Side-chain changes in a minibinder against a YbaK domain

A leucine on a strand of the target offered a binder both a hydrophobic side chain to lean on and a backbone open to hydrogen bonding. It lay amid the helices and loops of the chosen site on a YbaK/aminoacyl-tRNA synthetase-associated domain-containing protein from Christensenella. However believable, the structures and binding effects described here were computed, and none was measured.

Target sequence: MMNLEQLREYLTESKADCEIIEHEKPILKTKDAAEYFDLELCAPVFVIATQQGLVAMVMSAQRTDMDVSSIKTVLGYDVKGLADPKVVKQATGYEAGRIPLVGHNLPILFDKQLTIHDFIYGGTGDEFHTLKIRPEDVIRLNNMIDFIE

Starting binder sequence: PNKAKELRKALQGIRMEIQDEMMEILKKLSEENPPDSPPVKAFKDILFDFLKFMSKIFKIIRKLEKKEEKEEKKEKK

A model of the two together, with the target as the first chain:
């Protein structure tokens, strides 16, 4: 787990094209982000439990489909469902719903729809700060398994 | 205006609100119970089923939206 200061240092050292944005109201739910950011550009992180462990899904907030068979095909093993929030916190140190775009140390699936944007917005682990970052940098700074279509 | 498109946007808002509230319930349930215990596991399954159900609805609506777009183009010719 990285606190906000460690995250800033990590992003700087990694030469990510990004910005950490402070906001007065906490973002705890996806709809909270709509007060500050275009939801088309928002990329919440959801954690699923699989046969091989936890996987973080970086998905567009506007994505309308959930295709478990497609996820299984990409992974090559079974999806058990959504991860238990307590298990996510134990494994990453972050609260479910506040999982940062980078630094959780889980393997990721990345929503290909996000790659059309110059920048996306996501968590930092802190409810008063949002990370604006290039999708390519999120992919580069994580253990990328594959895209989801 | 395209009625299927307006319906899709409204349902995206409703799905988002319900998903947010169900995630909050799951978080509270997880805090009060052992990891992946029966009540947590059951609610995770319900939430997952809700998301899959909404995906089926959006698939139908997107097909109707495309059909209405084609009909609008025909009427303008």

The 77-residue binder met the target with two helices and their connecting loop. Each candidate was made from, and compared with, the best design so far, called the parent.

Candidate 1 combined Asp20Asn, Glu24Asn and Glu31Arg in the first helix, and predicted binding was far weaker. In the parent, Asp20 hydrogen-bonded to the backbone of target Thr30 and Lys31, Glu24 lay against target Lys29, and Glu31 sat near the like-charged target Glu95. The candidate could not be placed reliably. A carboxylate suits the free backbone amides at a helix's start, so losing Asp20 may have mattered.

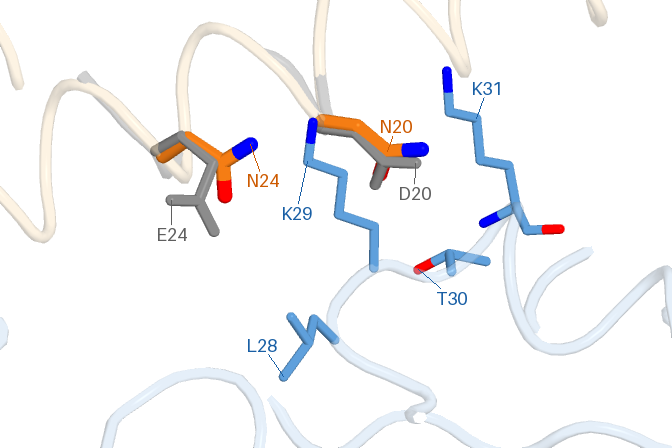
Asp20Asn and Glu24Asn are overlaid on the parent's pose by target Leu28, Lys29, Thr30 and Lys31, with old side chains gray, new ones orange and target residues blue. Each close-up shows one of several predicted models, with close polar atoms joined by dashes; the text counts only contacts that most of the models share.

Ser30Thr with Phe58Asp brought a large predicted loss. Ser30, ending the first helix, had hydrogen-bonded to target Asp84 and Lys86, while Phe58 in the second helix covered target Thr64. No dependable complex emerged, so crowding by threonine's methyl group and loss of the ring were only possible causes.

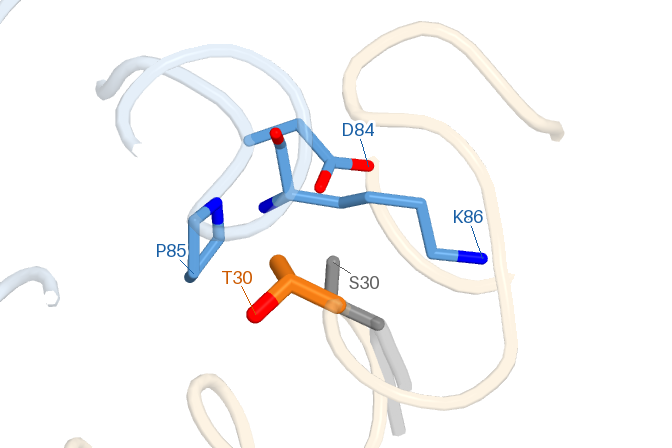
Ser30Thr is overlaid on the parent's pose beside target Asp84, Pro85 and Lys86.

Met16Ile and Asp36Asn together were favored by the calculation. In the first helix, Ile16 kept methionine's packing against target Thr30 and Lys31 but no longer reached Leu39. In the binder's loop, Asn36 preserved a backbone hydrogen bond to target Asp84 while removing a negative charge beside that acid. Relief of repulsion was a plausible reason, although neither change was tested alone. This candidate became the parent.

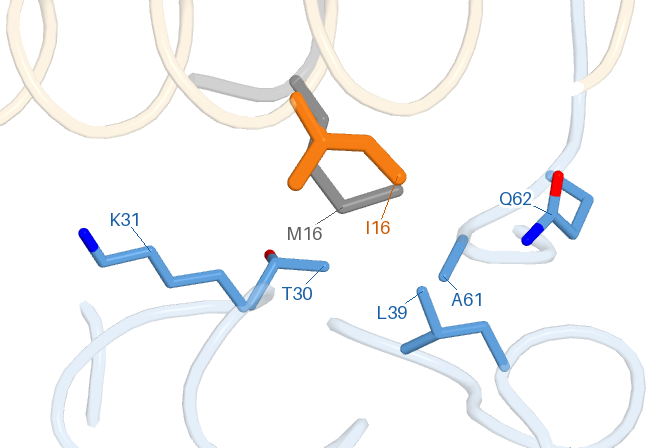
Met16Ile is shown with target Thr30, Lys31, Leu39, Ala61 and Gln62.

With Glu24Arg and Phe58Ile, predicted affinity was much lower. Glu24 had rested against target Lys29 and Phe58 against target Thr64. The new arrangement was uncertain, but arginine could have been repelled by the lysine, and isoleucine offered no flat ring to the threonine.

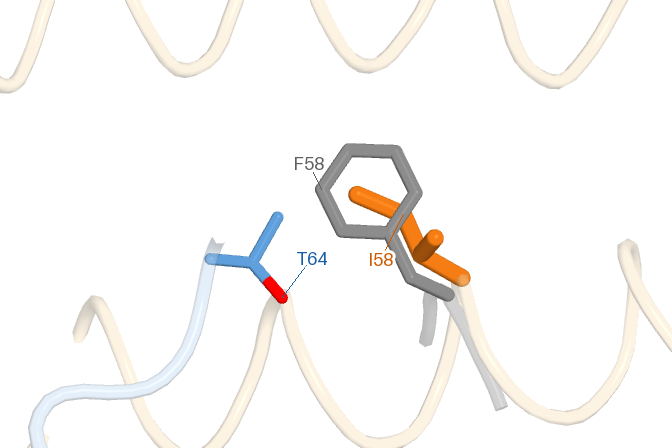
Phe58Ile appears beside target Thr64.

Candidate 5 paired Arg15Tyr with Leu26Trp and was strongly disfavored by the calculation. These first-helix positions had supplied, respectively, a hydrogen bond to the backbone of target Ala61 and packing against target Pro85. Tryptophan may have been too bulky, but there was no trustworthy structure to show it.

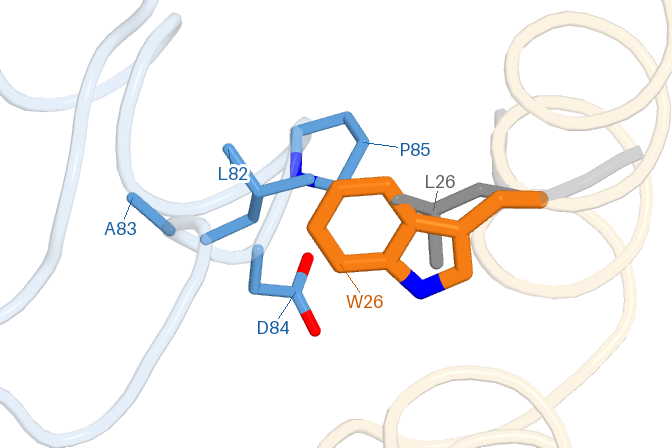
Leu26Trp is shown with target Leu82, Ala83, Asp84 and Pro85.

Arg15Tyr returned alongside Leu26Tyr, for a large predicted loss. The same parent contacts were at stake, and the binder again found no convincing placement. Because both candidates shared Arg15Tyr, its effect could not be separated from that of a ring at position 26.

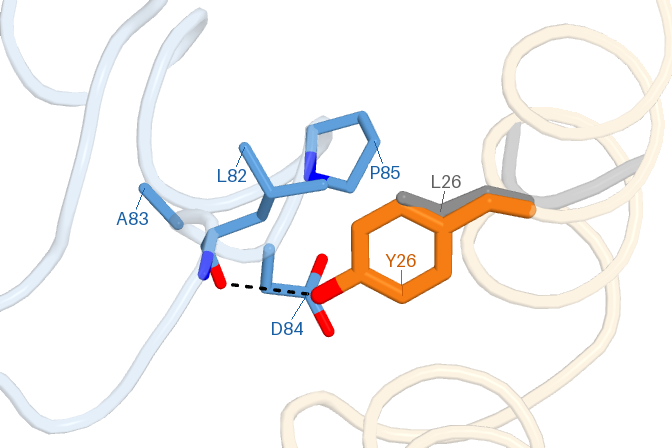
Leu26Tyr is shown with target Leu82, Ala83, Asp84 and Pro85.

Lys27Arg and Phe58Leu made predicted binding weaker. Binder Lys27 had formed a salt bridge with target Glu95, close to target Arg98, whereas arginine only grazed target Pro85. Leu58 still met target Thr64, but binder Glu24 lost its packing against target Lys29. Even changes that preserved charge and hydrophobic character thus rearranged the contacts.

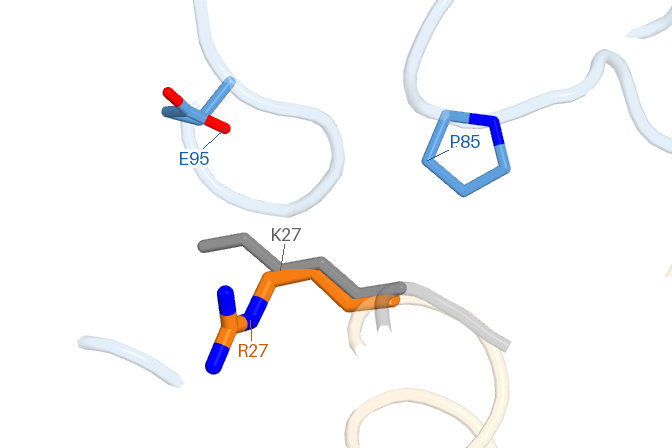
Lys27Arg appears with target Pro85 and Glu95.

Glu24Ile with Phe58Tyr left predicted affinity about the same, and the parent stayed. Ile24 scarcely reached target Lys29, while Tyr58 kept the packing on target Thr64. Binder Arg15 gained a hydrogen bond to the backbone of target Arg63, and binder Glu17 met target Lys31. Either ring seemed acceptable at position 58, though opposing effects could have canceled.

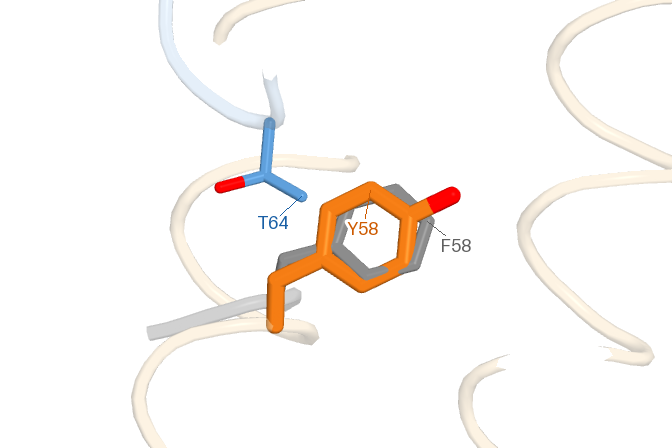
Phe58Tyr appears beside target Thr64.

Candidate 9 carried Met23Lys and Leu26Ile, and its predicted binding was much weaker. In the parent, Met23 lay against target Phe46 and Leu26 against target Pro85. No reliable complex was obtained. Burying a charge against an aromatic side chain may have been costly, and isoleucine's branching may also have fitted poorly.

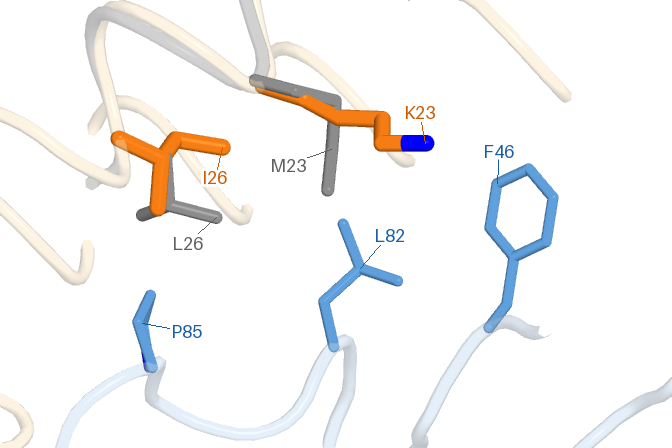
Leu26Ile and Met23Lys are shown with target Phe46, Leu82 and Pro85.

Asp20Tyr, Val40Arg and Ser55Gln were heavily disfavored by the calculation. In the second helix, Val40 had only brushed target Asp84, and Ser55 the target loop from Thr64 to Met66. Asp20 had more to lose, with its bonds to the backbone of target Thr30 and Lys31. That made it a suspect again, although the new contacts could not be established.

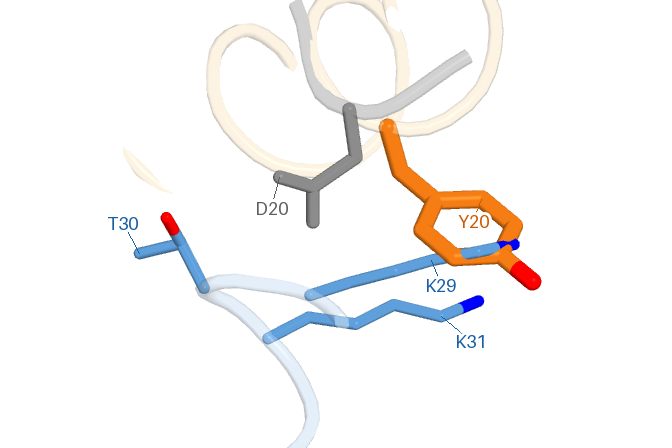
Asp20Tyr is overlaid on the parent's pose by target Lys29, Thr30 and Lys31.

After Gln12Asn, Arg15Lys and Phe48Asp, predicted binding was essentially unchanged, so the parent was retained. Asn12 still hydrogen-bonded to target Gln62, though no longer to its backbone, and Lys15 gave up the bond to target Ala61. Phe48 in the second helix had covered target Val68, Gly81 and Leu82, whereas aspartate made no lasting contact. The contacts did not explain why so much could go at no apparent cost.

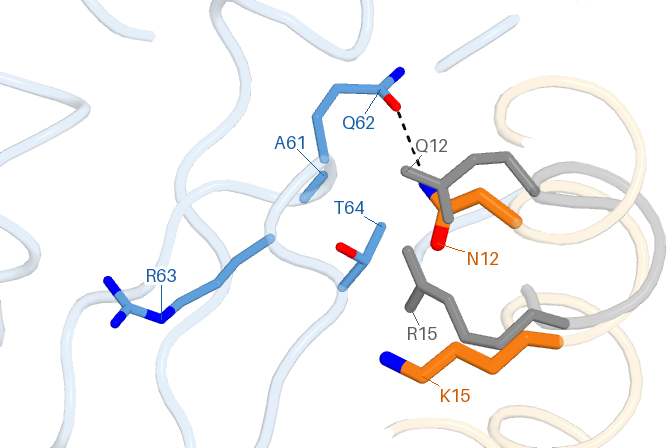
Gln12Asn and Arg15Lys appear with target Ala61, Gln62, Arg63 and Thr64.

Pairing Gln12Asn with Glu21Trp gave a predicted loss. Asn12 behaved as before, but tryptophan abandoned Glu21's salt bridge to target Lys29 and found no steady partner. Binder Glu24 also slipped off that lysine, among other shifts. Since Asn12 had already appeared in a neutral candidate, the missing salt bridge was the likelier cause.

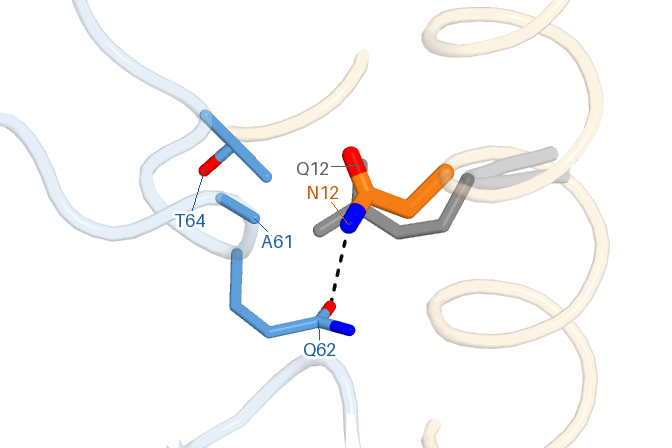
Gln12Asn is shown with target Ala61, Gln62 and Thr64.

Candidate 13 introduced Arg15Leu, Pro35Tyr and Asn36Ala, with neither a clear predicted gain nor a loss. The old residues had contacted target Ala61, Lys86 and Asp84, respectively, and none of the replacements engaged the target consistently. The binder sat differently, however, so the tie said little about those contacts in the original arrangement. These changes were not kept.

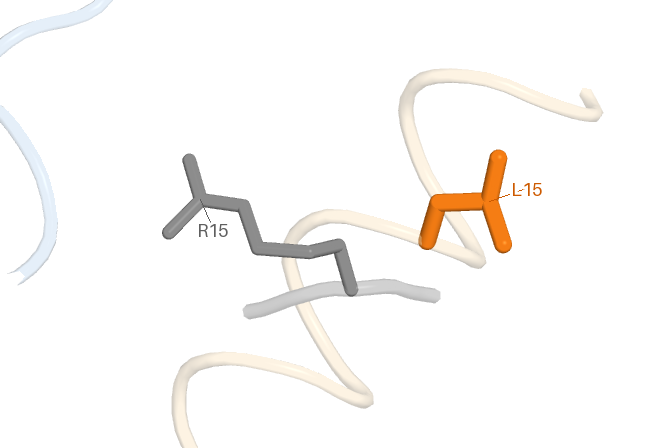
Arg15Leu is shown with the parent overlaid on the new pose and no target residue near enough to draw.

Gln19Leu and Val40His sent predicted affinity far lower. Binder Gln19 had only skimmed target Phe46, as Val40 had target Asp84, and the candidate lacked a credible bound position. Such light contacts did not account for the size of the effect.

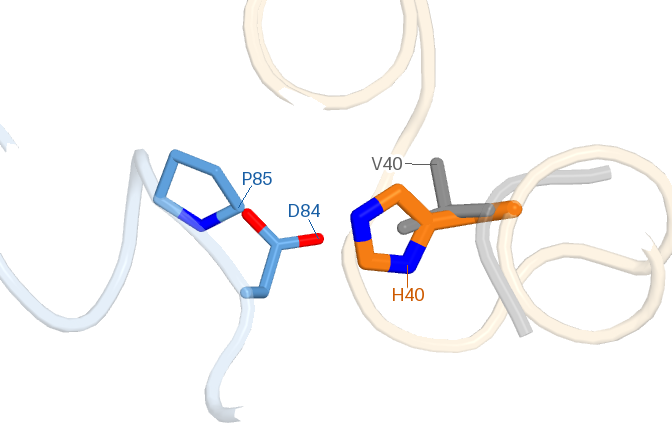
Val40His is overlaid on the parent's pose near target Asp84 and Pro85.

Leu26Met plus Lys44Phe was disfavored by the calculation. Position 26 shifted from target Pro85 to Leu82. In the second helix, Phe44 spread over target Leu82, Ala83 and Asp84 but lacked lysine's hydrogen bond to the Leu82 backbone. Binder Lys27 also lost its salt bridge, and binder Ser30 its bond to the backbone of target Lys86. The wider packing may have come at the price of disturbing its neighbors.

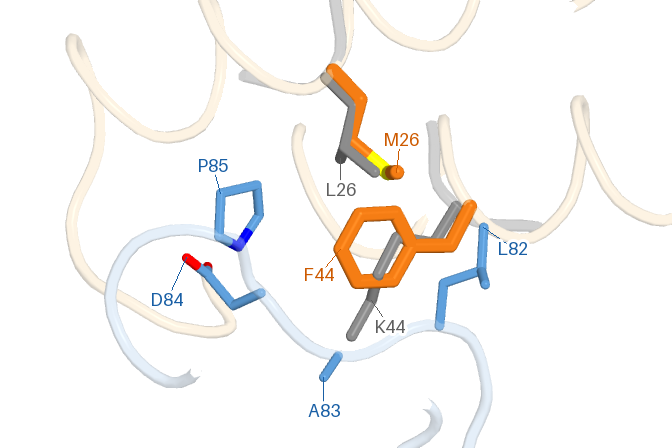
Lys44Phe and Leu26Met appear with target Leu82, Ala83, Asp84 and Pro85.

Candidate 16 combined Ile18Val, Pro35Glu and Phe48Gln, and predicted binding was stronger. Gln48 retained the packing against target Val68, Gly81 and Leu82 and added a hydrogen bond to the Leu82 backbone, which a phenyl ring cannot make. Position 35 moved from target Lys86 to Val87, while position 18 still had no steady contact. Binder Gln19 settled against target Phe46, and binder Lys27 traded its salt bridge for a bond to the backbone of target Ala96. Glutamine's amide was an attractive explanation, but it was not isolated. All three changes passed into the new parent.

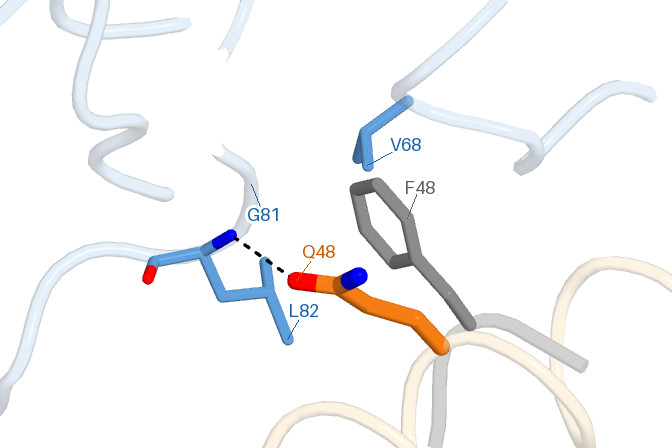
Phe48Gln is shown with target Val68, Gly81 and Leu82.

With Asn36Gly and Gln48Asp, predicted affinity was lower. Gly36 lost the backbone hydrogen bond to target Asp84, and Asp48 lost the bond and packing at target Leu82, hardly reaching even Val68. Aspartate had been tolerated in candidate 11, but there it replaced phenylalanine, which had no such bond to lose. Glycine may also have loosened the binder's loop.

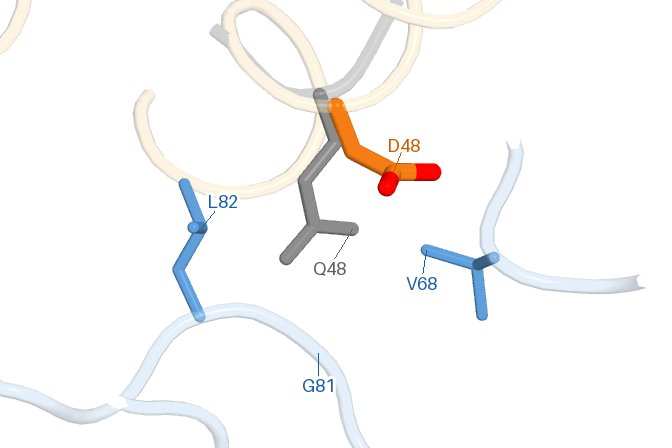
Gln48Asp is shown with target Val68, Gly81 and Leu82.

Lys44Ile and Leu47Phe produced a predicted gain and were kept. Both second-helix positions still pressed against target Leu82, although lysine's hydrogen bond was gone. On the first helix, Glu17 gained a salt bridge to target Lys31, and Met23 gained packing against target Phe46. A more hydrophobic surround for the leucine, or better seating of that helix, may have outweighed the lost bond.

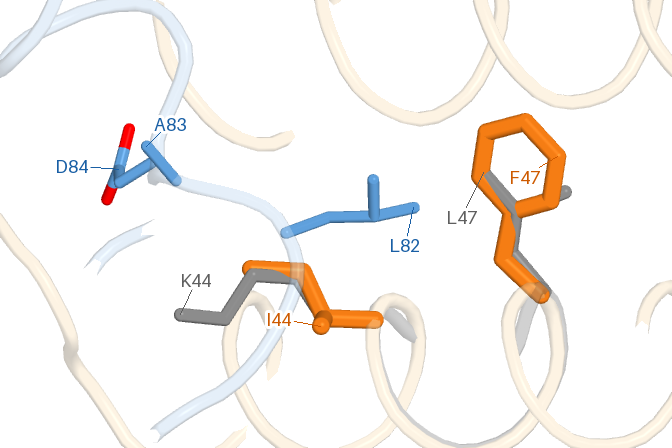
Lys44Ile and Leu47Phe appear with target Leu82, Ala83 and Asp84.

That candidate was the best overall, with far stronger predicted binding than the start and a confidently modelled interface. It carried Met16Ile, Ile18Val, Pro35Glu, Asp36Asn, Lys44Ile, Leu47Phe and Phe48Gln.

Final binder sequence: PNKAKELRKALQGIRIEVQDEMMEILKKLSEENPENSPPVKAFIDIFQDFLKFMSKIFKIIRKLEKKEEKEEKKEKK

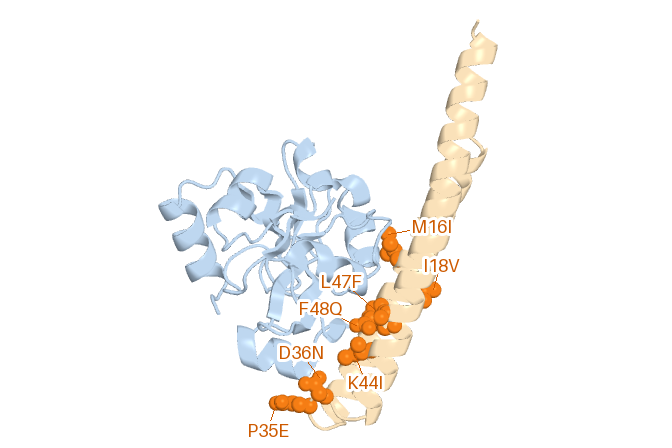
The final complex is shown with the target pale blue, the binder pale orange and side chains that differ from the start as orange spheres.

The predictions favored a binder that used both aspects of target Leu82, with hydrophobic Ile44 and Phe47 against it and the amide of Gln48 bonded to its backbone. Around target Lys29 to Lys31, they favored Ile16 and acidic side chains, notably Asp20 for the backbone and Glu21 for a salt bridge. Along target Asp84 to Lys86, the preferred set was Leu26, a small polar Ser30 and an uncharged Asn36. Nonpolar Met23 on target Phe46 and an aromatic ring at binder position 58 on target Thor64 completed the pattern.

The calculation disfavored candidates that replaced binder Asp20, Glu21, Leu26 or Ser30, put a charge at position 23, enlarged Val40 or removed the ring at position 58. Because changes always came in groups, each of these preferences remained an inference about predicted binding.